Antibody Fv design against the THUMP domain of methyltransferase K/L

An arginine in a loop, its side chain met by both an acid and an aromatic ring of the starting antibody, is the landmark of this otherwise largely helical site. The target is the THUMP domain of ribosomal RNA large subunit methyltransferase K/L from Pseudomonas savastanoi pv. phaseolicola. All structures and binding effects here are model predictions, and experiments might disagree.

Target: TAYRLCLWSRLANRVLLVLKRFPMKDAEDLYHGVLDVEWQDHLESDGTIAVEFSGHGSGIDNTHFGALKVKDAIVDKLRTPDGERPSVDKINPDLRVHLRLDRGEAILSLDL

Starting Fv: VH: EVKLEESGGGLVQPGGSMKLSCAASGFELAFYQMDWVRQSPEKGLEWVAEIKYYSLNYAIHYAESVKGRFTVSRDDSKSSVYLQMNSLRAEDTGIYYCSGRRVDYWGQGTLVTVSA VL: QVVLTQSPGIMSASPGEKVTITCSASSSVEDVYWFQQKPGTSPKLWIYSTSVLQSGVPARFRGSGSGTSYSLTISRMEAEDAATYYCQQQYSIPYTFGGGTKLEIK

Backbone model:
């Protein structure tokens, strides 16, 4: 499964591992859909992330706002009881996350 | 539409206790984080506490100034969030707001006055 | 904990003037949130995470900054913009607010 996904992604000039697909009608659906992923399987609480958001619709007409909502969900999931959380690093992140919105469906991926 | 309404404020002596309530409507409280924020002329806006929901194990965080004295709780079946305040001090005086979905929605606030 | 220092504390502006309000953090916070509050009302989220205007916020508002230095700018002051503006960081607990900037119309 991972081998087939990697092969197709290389033909599209990117290596993406799809984590989840979910319907979304608004920013609330986006936030909750991302929040439900077990982010601790992919990133330490003191790690770094970068988020890219592409597409429009579902009440999201600003991709920067969409990327921020995705980032908020990851941070909220990983914040520890003593307040530690992932930081944003746009240049050399530990984890690159991509959210694509296509016809009301969110496709959440890791960019390897 | 989304509506948050705080109640339970009033006058209390130092060392006393008070419980604030926040009634929520227009959204399903069970799926959202809720916060308490207070405001005074001397200190401006101060975040007090957050309480998460079941997907985040109802995790709770407090401002250092209230830790050990205040307890936040929620009852999703009554669409309500509460702030139990004990060992009150003069510096706790202010307007207490609940805010929903982090800071997206705010109630009108309830005034707490701690004075001898 | 992170201290946010807003400047100025109070200012006045005439209609049409450019207004800039600053928010300086004692350590890096990635983003700040901006709130508008008018007398007798609760705060309203005005700018989401540094630069994204909330729905209904006039296009004359702009948020910018990074690291420890952030600002809210009004390109042309309107009478309805008279209010107190607060910045907040949500990077580290406790989530702290700036002291506020009271903006008055001349």
């Amino acid at each position: 499964t991972a081998y087939r996904l990697c092969l197709w992604s290389r033909l599209a000039n990117r290596v993406l591992l799809v984590l989840k697909r979910f319907p979304m009608k608004d920013a609330e659906d986006l936030y909750h859909g991302v929040l439900d992923v077990e982010w601790q399987d992919h990133l330490e609480s003191d790690g770094t992330i970068a988020v890219e958001f592409s597409g429009h619709g579902s009440g999201i007409d600003n991709t920067h706002f969409g990327a921020l909502k995705v980032k908020d969900a990851i941070v909220d999931k990983l914040r520890t009881p003593d307040g530690e959380r992932p930081s944003v690093d746009k240049i050399n992140p530990d984890l690159r996350v991509h959210l694509r919105l296509d016809r009301g469906e969110a496709i959440l991926s890791l960019d390897l | 539409e989304v509506k948050l309404e705080e109640s339970g404020g009033g006058l209390v002596q130092p060392g006393g206790s008070m419980k604030l309530s926040c009634a929520a409507s227009g959204f399903e409280l069970a799926f959202y984080q809720m916060d308490w924020v207070r405001q005074s002329p001397e200190k401006g806006l101060e975040w007090v506490a957050e309480i998460k929901y079941y997907s985040l194990n109802y995790a709770i965080h407090y401002a250092e100034s209230v830790k050990g004295r205040f307890t936040v709780s929620r009852d999703d079946s009554k669409s309500s969030v509460y702030l139990q305040m004990n060992s009150l001090r003069a510096e706790d005086t202010g307007i207490y707001y609940c805010s929903g979905r982090r800071v997206d929605y705010w109630g009108q606030g309830t005034l707490v006055t701690v004075s001898a | 904990q992170v201290v946010l220092t807003q400047s100025p504390g109070i200012m006045s502006a005439s209609p049409g003037e450019k207004v800039t309000i600053t928010c300086s953090a004692s350590s890096s916070v990635e983003d700040v949130y901006w709130f508008q509050q008018k007398p007798g009302t609760s705060p309203k989220l005005w700018i989401y995470s540094t630069s994204v205007l909330q729905s209904g916020v006039p296009a004359r508002f702009r948020g910018s900054g990074s690291g420890t230095s952030y600002s809210l700018t009004i390109s042309r002051m309107e009478a309805e913009d008279a209010a107190t503006y607060y910045c907040q960081q949500q990077y580290s607990i406790p989530y702290t607010f700036g002291g506020g900037t009271k903006l008055e119309i001349k």

Numbering is sequential along each chain. H: and L: mark the binder's heavy and light chains, and target residues have no prefix. Each step mutates the reference, the best design so far.

Step 1 combines L:Y33W and L:Y48R. L:Tyr33, in CDR-L1, grazes Asp72, while framework residue L:Tyr48 lies against Phe65, Leu68 and Lys69 and hydrogen-bonds to Asp72. With both mutations, the binder is predicted to bind less readily. No reliable pose emerges, and the two effects cannot be separated.

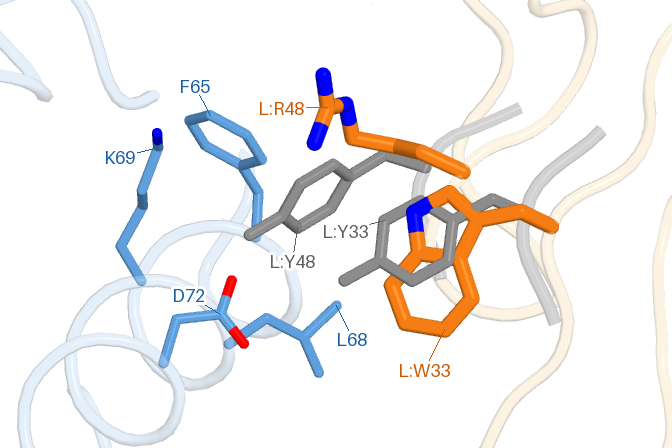
L:Y33W and L:Y48R near Phe65, Leu68, Lys69 and Asp72, with old side chains gray, new ones orange and target residues blue. The close-ups each come from a single predicted structure, whose polar contacts are dashed; some don't hold up in repeat predictions, and the text doesn't count them.

Step 2 is L:E30D. In CDR-L1, L:Glu30 forms a salt bridge with the landmark Arg85, rests on Val88 and hydrogen-bonds to its backbone. The mutant looks like a large setback in the model. It has no trustworthy pose, so contacts cannot explain why a shorter acid fares so poorly in this background.

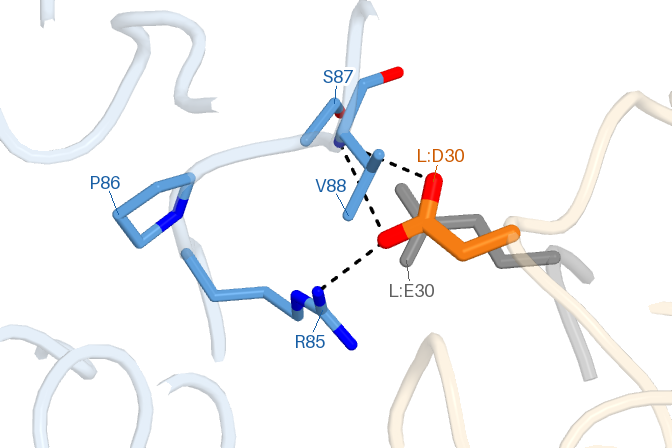
L:E30D beside Arg85, Pro86, Ser87 and Val88.

Step 3 makes L:V52Q in CDR-L2, where the valine sits on Phe65. The variant's predicted grip is looser than before. Glutamine still touches Phe65, but the L:Tyr48 hydrogen bond to Asp72 disappears. A flexible, polar side chain probably suits this hydrophobic spot less well.

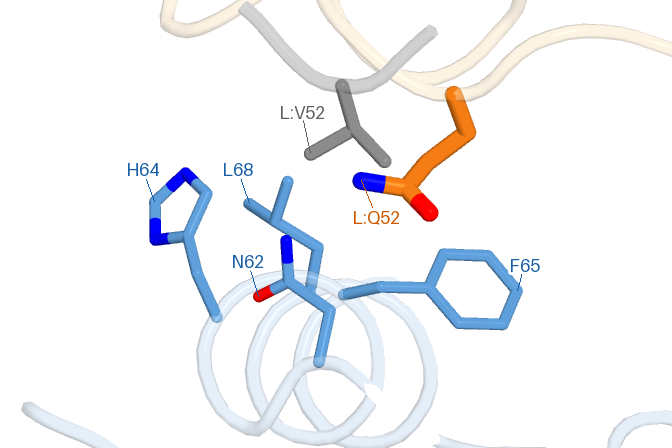
L:V52Q among Asn62, His64, Phe65 and Leu68.

Step 4, L:Y33S, replaces the tyrosine that brushes Asp72. This is computed to reduce affinity sharply, and the pose becomes uncertain. So faint a contact does not explain the loss; the ring may instead support neighboring binder loops.

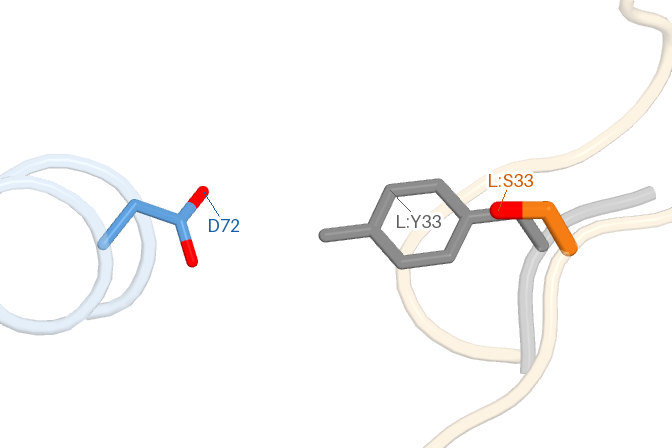
L:Y33S near Asp72.

Step 5 pairs H:Y53R with L:Y91W. H:Tyr53, in CDR-H2, leans on His32 and Leu35. L:Tyr91, in CDR-L3, lies against Arg85 and hydrogen-bonds to Ser87 and, through its backbone, to Arg79. The binder is now expected to bind far less readily. With no dependable pose, this step cannot apportion the loss.

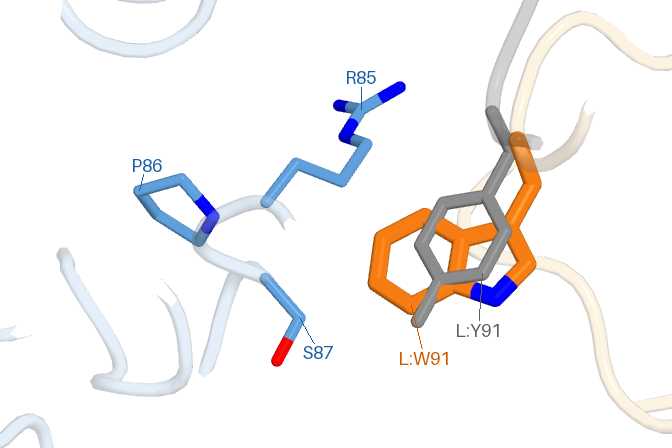
L:Y91W beside Arg85, Pro86 and Ser87.

Step 6 takes H:Y53R alone, removing the ring that rests on His32 and Leu35. The prediction looks far worse than the reference, again without a settled pose. This mutation is therefore damaging by itself, perhaps because a long, charged side chain cannot replace a ring against this helix.

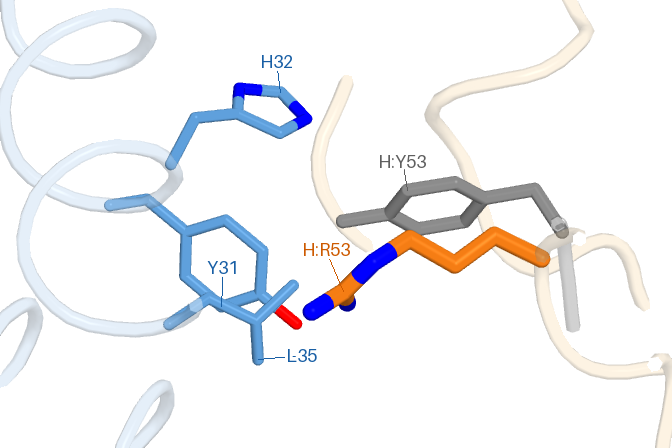
H:Y53R, laid onto the earlier design's pose, near Tyr31, His32 and Leu35.

Step 7 is H:S55K, at a CDR-H2 serine that hardly reaches Leu35 and Lys77. The modelled grip is much tighter. Lysine lies along Leu35 and forms a salt bridge with Asp36, so its hydrocarbon stem and charged tip both seem to find suitable partners. This variant becomes the reference.

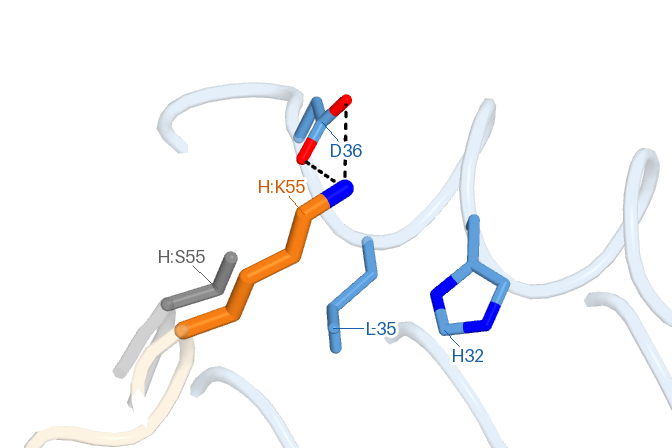
H:S55K with His32, Leu35 and Asp36.

Step 8 makes H:Y32H in CDR-H1, where the tyrosine packs against Glu28 and hydrogen-bonds to it. The change lowers predicted affinity. Histidine keeps both interactions, while H:Arg102 in CDR-H3 trades its salt bridge with Glu28 for ones with Asp72 and Asp76. These contacts do not clearly account for the decline.

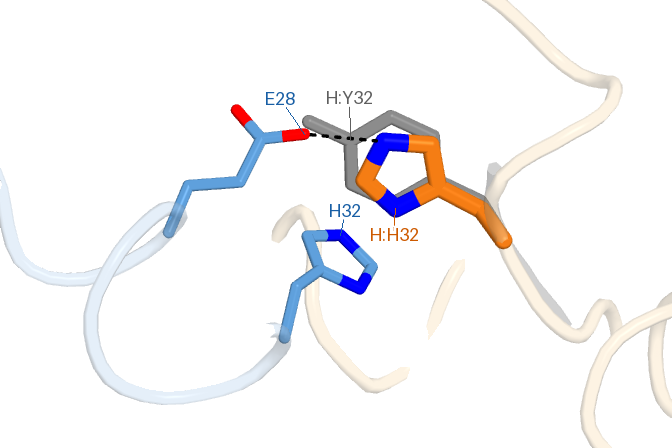
H:Y32H next to the target's Glu28 and His32.

Step 9 tries H:Y32V at the same Glu28-contacting tyrosine. The binder is computed to engage the target less readily. Valine makes no lasting contact, probably for lack of reach and a polar group, and a salt bridge gained between H:Lys52 and Asp76 does not compensate.

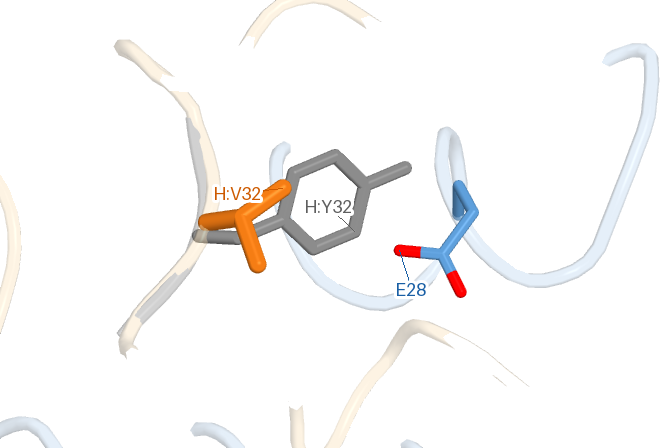
H:Y32V near Glu28.

Step 10 combines H:K55Y and L:S51Q. H:Lys55 holds Leu35 and Asp36, while L:Ser51 in CDR-L2 just skims His64. In the model, this looks like a major reversal. The glutamine settles against His64, but the tyrosine only brushes Lys77, and H:Tyr53 loses hold of His32. Given step 7, losing the lysine is the likelier cause, though neither mutation is isolated.

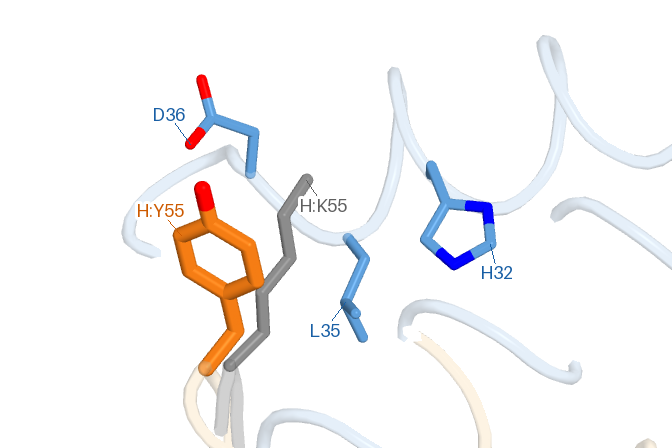
H:K55Y with His32, Leu35 and Asp36.

Step 11 tests L:Y48R alone. Here the tyrosine covers Phe65 and Leu68 and hydrogen-bonds to Asp72. The expected grip is looser. Arginine keeps only Phe65, and H:Tyr32 loses its hydrogen bond to Glu28. A charge is plausibly a poor match for this hydrophobic patch.

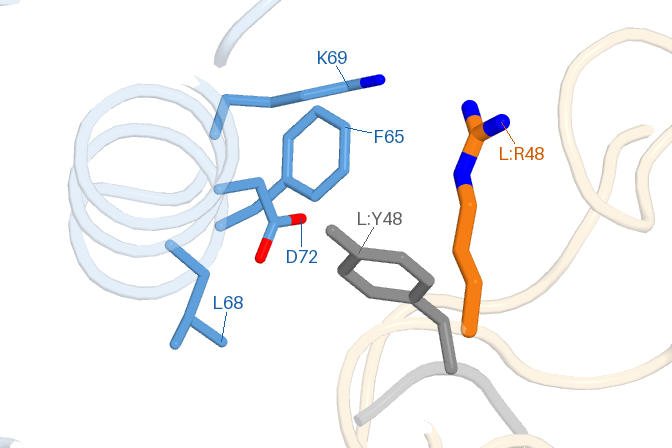
L:Y48R near Phe65, Leu68, Lys69 and Asp72.

Step 12 is L:Y91Q, at the tyrosine touching Arg79, Arg85 and Ser87. It is predicted to reduce affinity. Glutamine retains the backbone bond to Arg79 and contact with Arg85 but loses the hydrogen bond to Ser87. L:Gln90 and L:Ile93 also let go of Arg79, suggesting that tyrosine helps seat the whole loop.

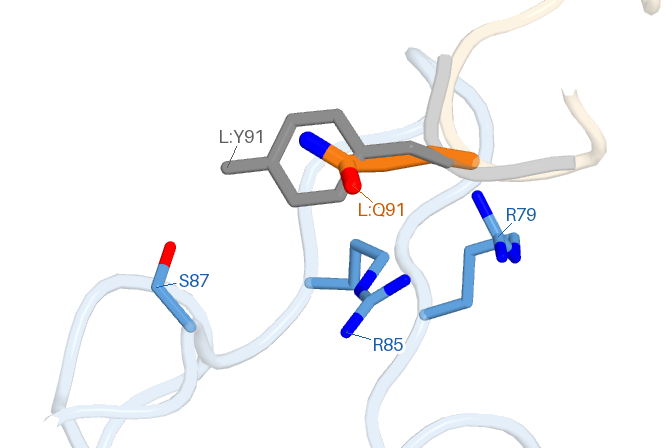
L:Y91Q with Arg79, Arg85 and Ser87.

Step 13 puts L:Y91W alone at that same tyrosine. The modelled binder again binds less readily. Tryptophan keeps the Arg79 bond and covers Arg85 and Ser87, but the Ser87 hydrogen bond goes, as does L:Ile93 packing on Arg79. Both replacements thus point to a role for the tyrosine hydroxyl.

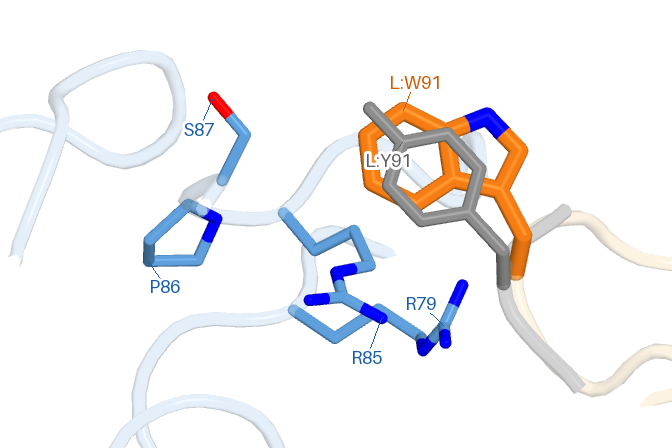
L:Y91W with Arg79, Arg85, Pro86 and Ser87.

Step 14 joins H:Y53H and L:E30D. H:Tyr53 currently hydrogen-bonds to His32 and lies against it and Leu35, while L:Glu30 holds Arg85 and Val88. The pair looks like an improvement in the prediction. Histidine hydrogen-bonds to Tyr31 and packs against it and His32. Aspartate preserves the glutamate's interactions and adds packing on Ser87. Elsewhere, H:Phe31 engages His32 and H:Lys52 pairs with Asp76, while H:Tyr32 and H:His61 lose hydrogen bonds to Glu28 and Pro81. Neither mutation can take sole credit, and the contrast with step 2 suggests that the aspartate's effect depends on the rest of the binder. Both carry into the new reference.

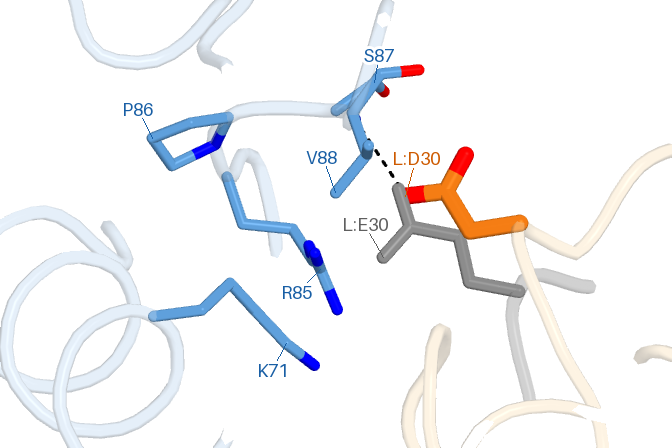
L:E30D near Lys71, Arg85, Ser87 and Val88.

Step 15 makes L:Y48L. The tyrosine now rests on Phe65 and Leu68 without bonding to Asp72. The computed grip is tighter than before. Leucine keeps both packing partners, L:Asp31 gains a salt bridge with Lys71 and L:Ser49 meets Leu68, though L:Tyr91 loses a backbone hydrogen bond to Arg85. A smaller hydrophobic side chain may let the light chain sit closer. The mutation is kept.

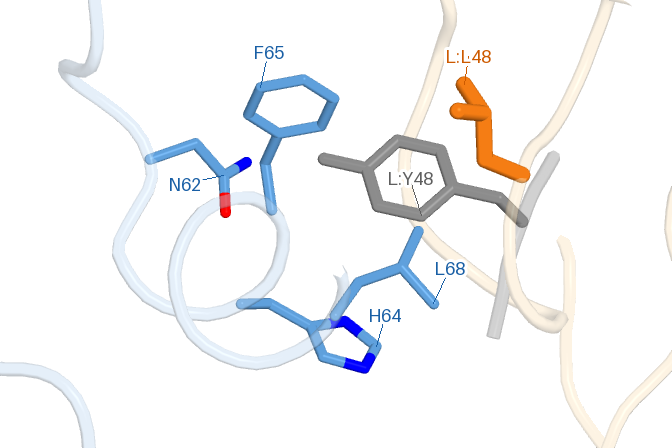
L:Y48L among Asn62, His64, Phe65 and Leu68.

This last variant is the best overall. Carrying H:Y53H, H:S55K, L:E30D and L:Y48L, it has a confidently modelled interface and is predicted to bind far better than the starting Fv.

Final Fv: VH: EVKLEESGGGLVQPGGSMKLSCAASGFELAFYQMDWVRQSPEKGLEWVAEIKHYKLNYAIHYAESVKGRFTVSRDDSKSSVYLQMNSLRAEDTGIYYCSGRRVDYWGQGTLVTVSA VL: QVVLTQSPGIMSASPGEKVTITCSASSSVDDVYWFQQKPGTSPKLWILSTSVLQSGVPARFRGSGSGTSYSLTISRMEAEDAATYYCQQQYSIPYTFGGGTKLEIK

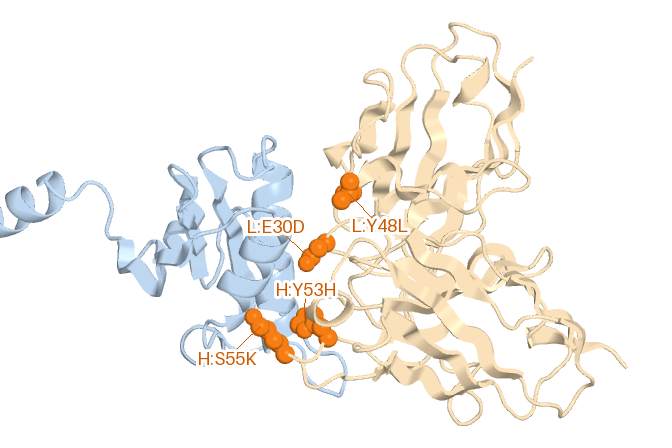
The final complex, with the target pale blue, the binder pale orange and side chains that differ from the start as orange spheres.

The predictions favor a binder that meets the target's helical acids with positive charge. Lysine at H:55, spanning Leu35 to reach Asp36, gives the largest single gain, and H:Arg101, H:Arg102 and H:Lys52 between them pair with Glu28, Asp72 and Asp76. The same face favors rings: tyrosine at H:32, and histidine or tyrosine at H:53. On the light chain, the models prefer hydrophobic side chains near Phe65 and Leu68, with leucine at L:48 and valine at L:52. The Arg85 loop is served by tyrosine at L:91 and an acid at L:30, whose preferred length appears to depend on context. The predictions argue against arginine at H:53 or L:48, glutamine at L:52, replacing H:Tyr32 or L:Tyr91, and shrinking L:Tyr33, however little it touches the target.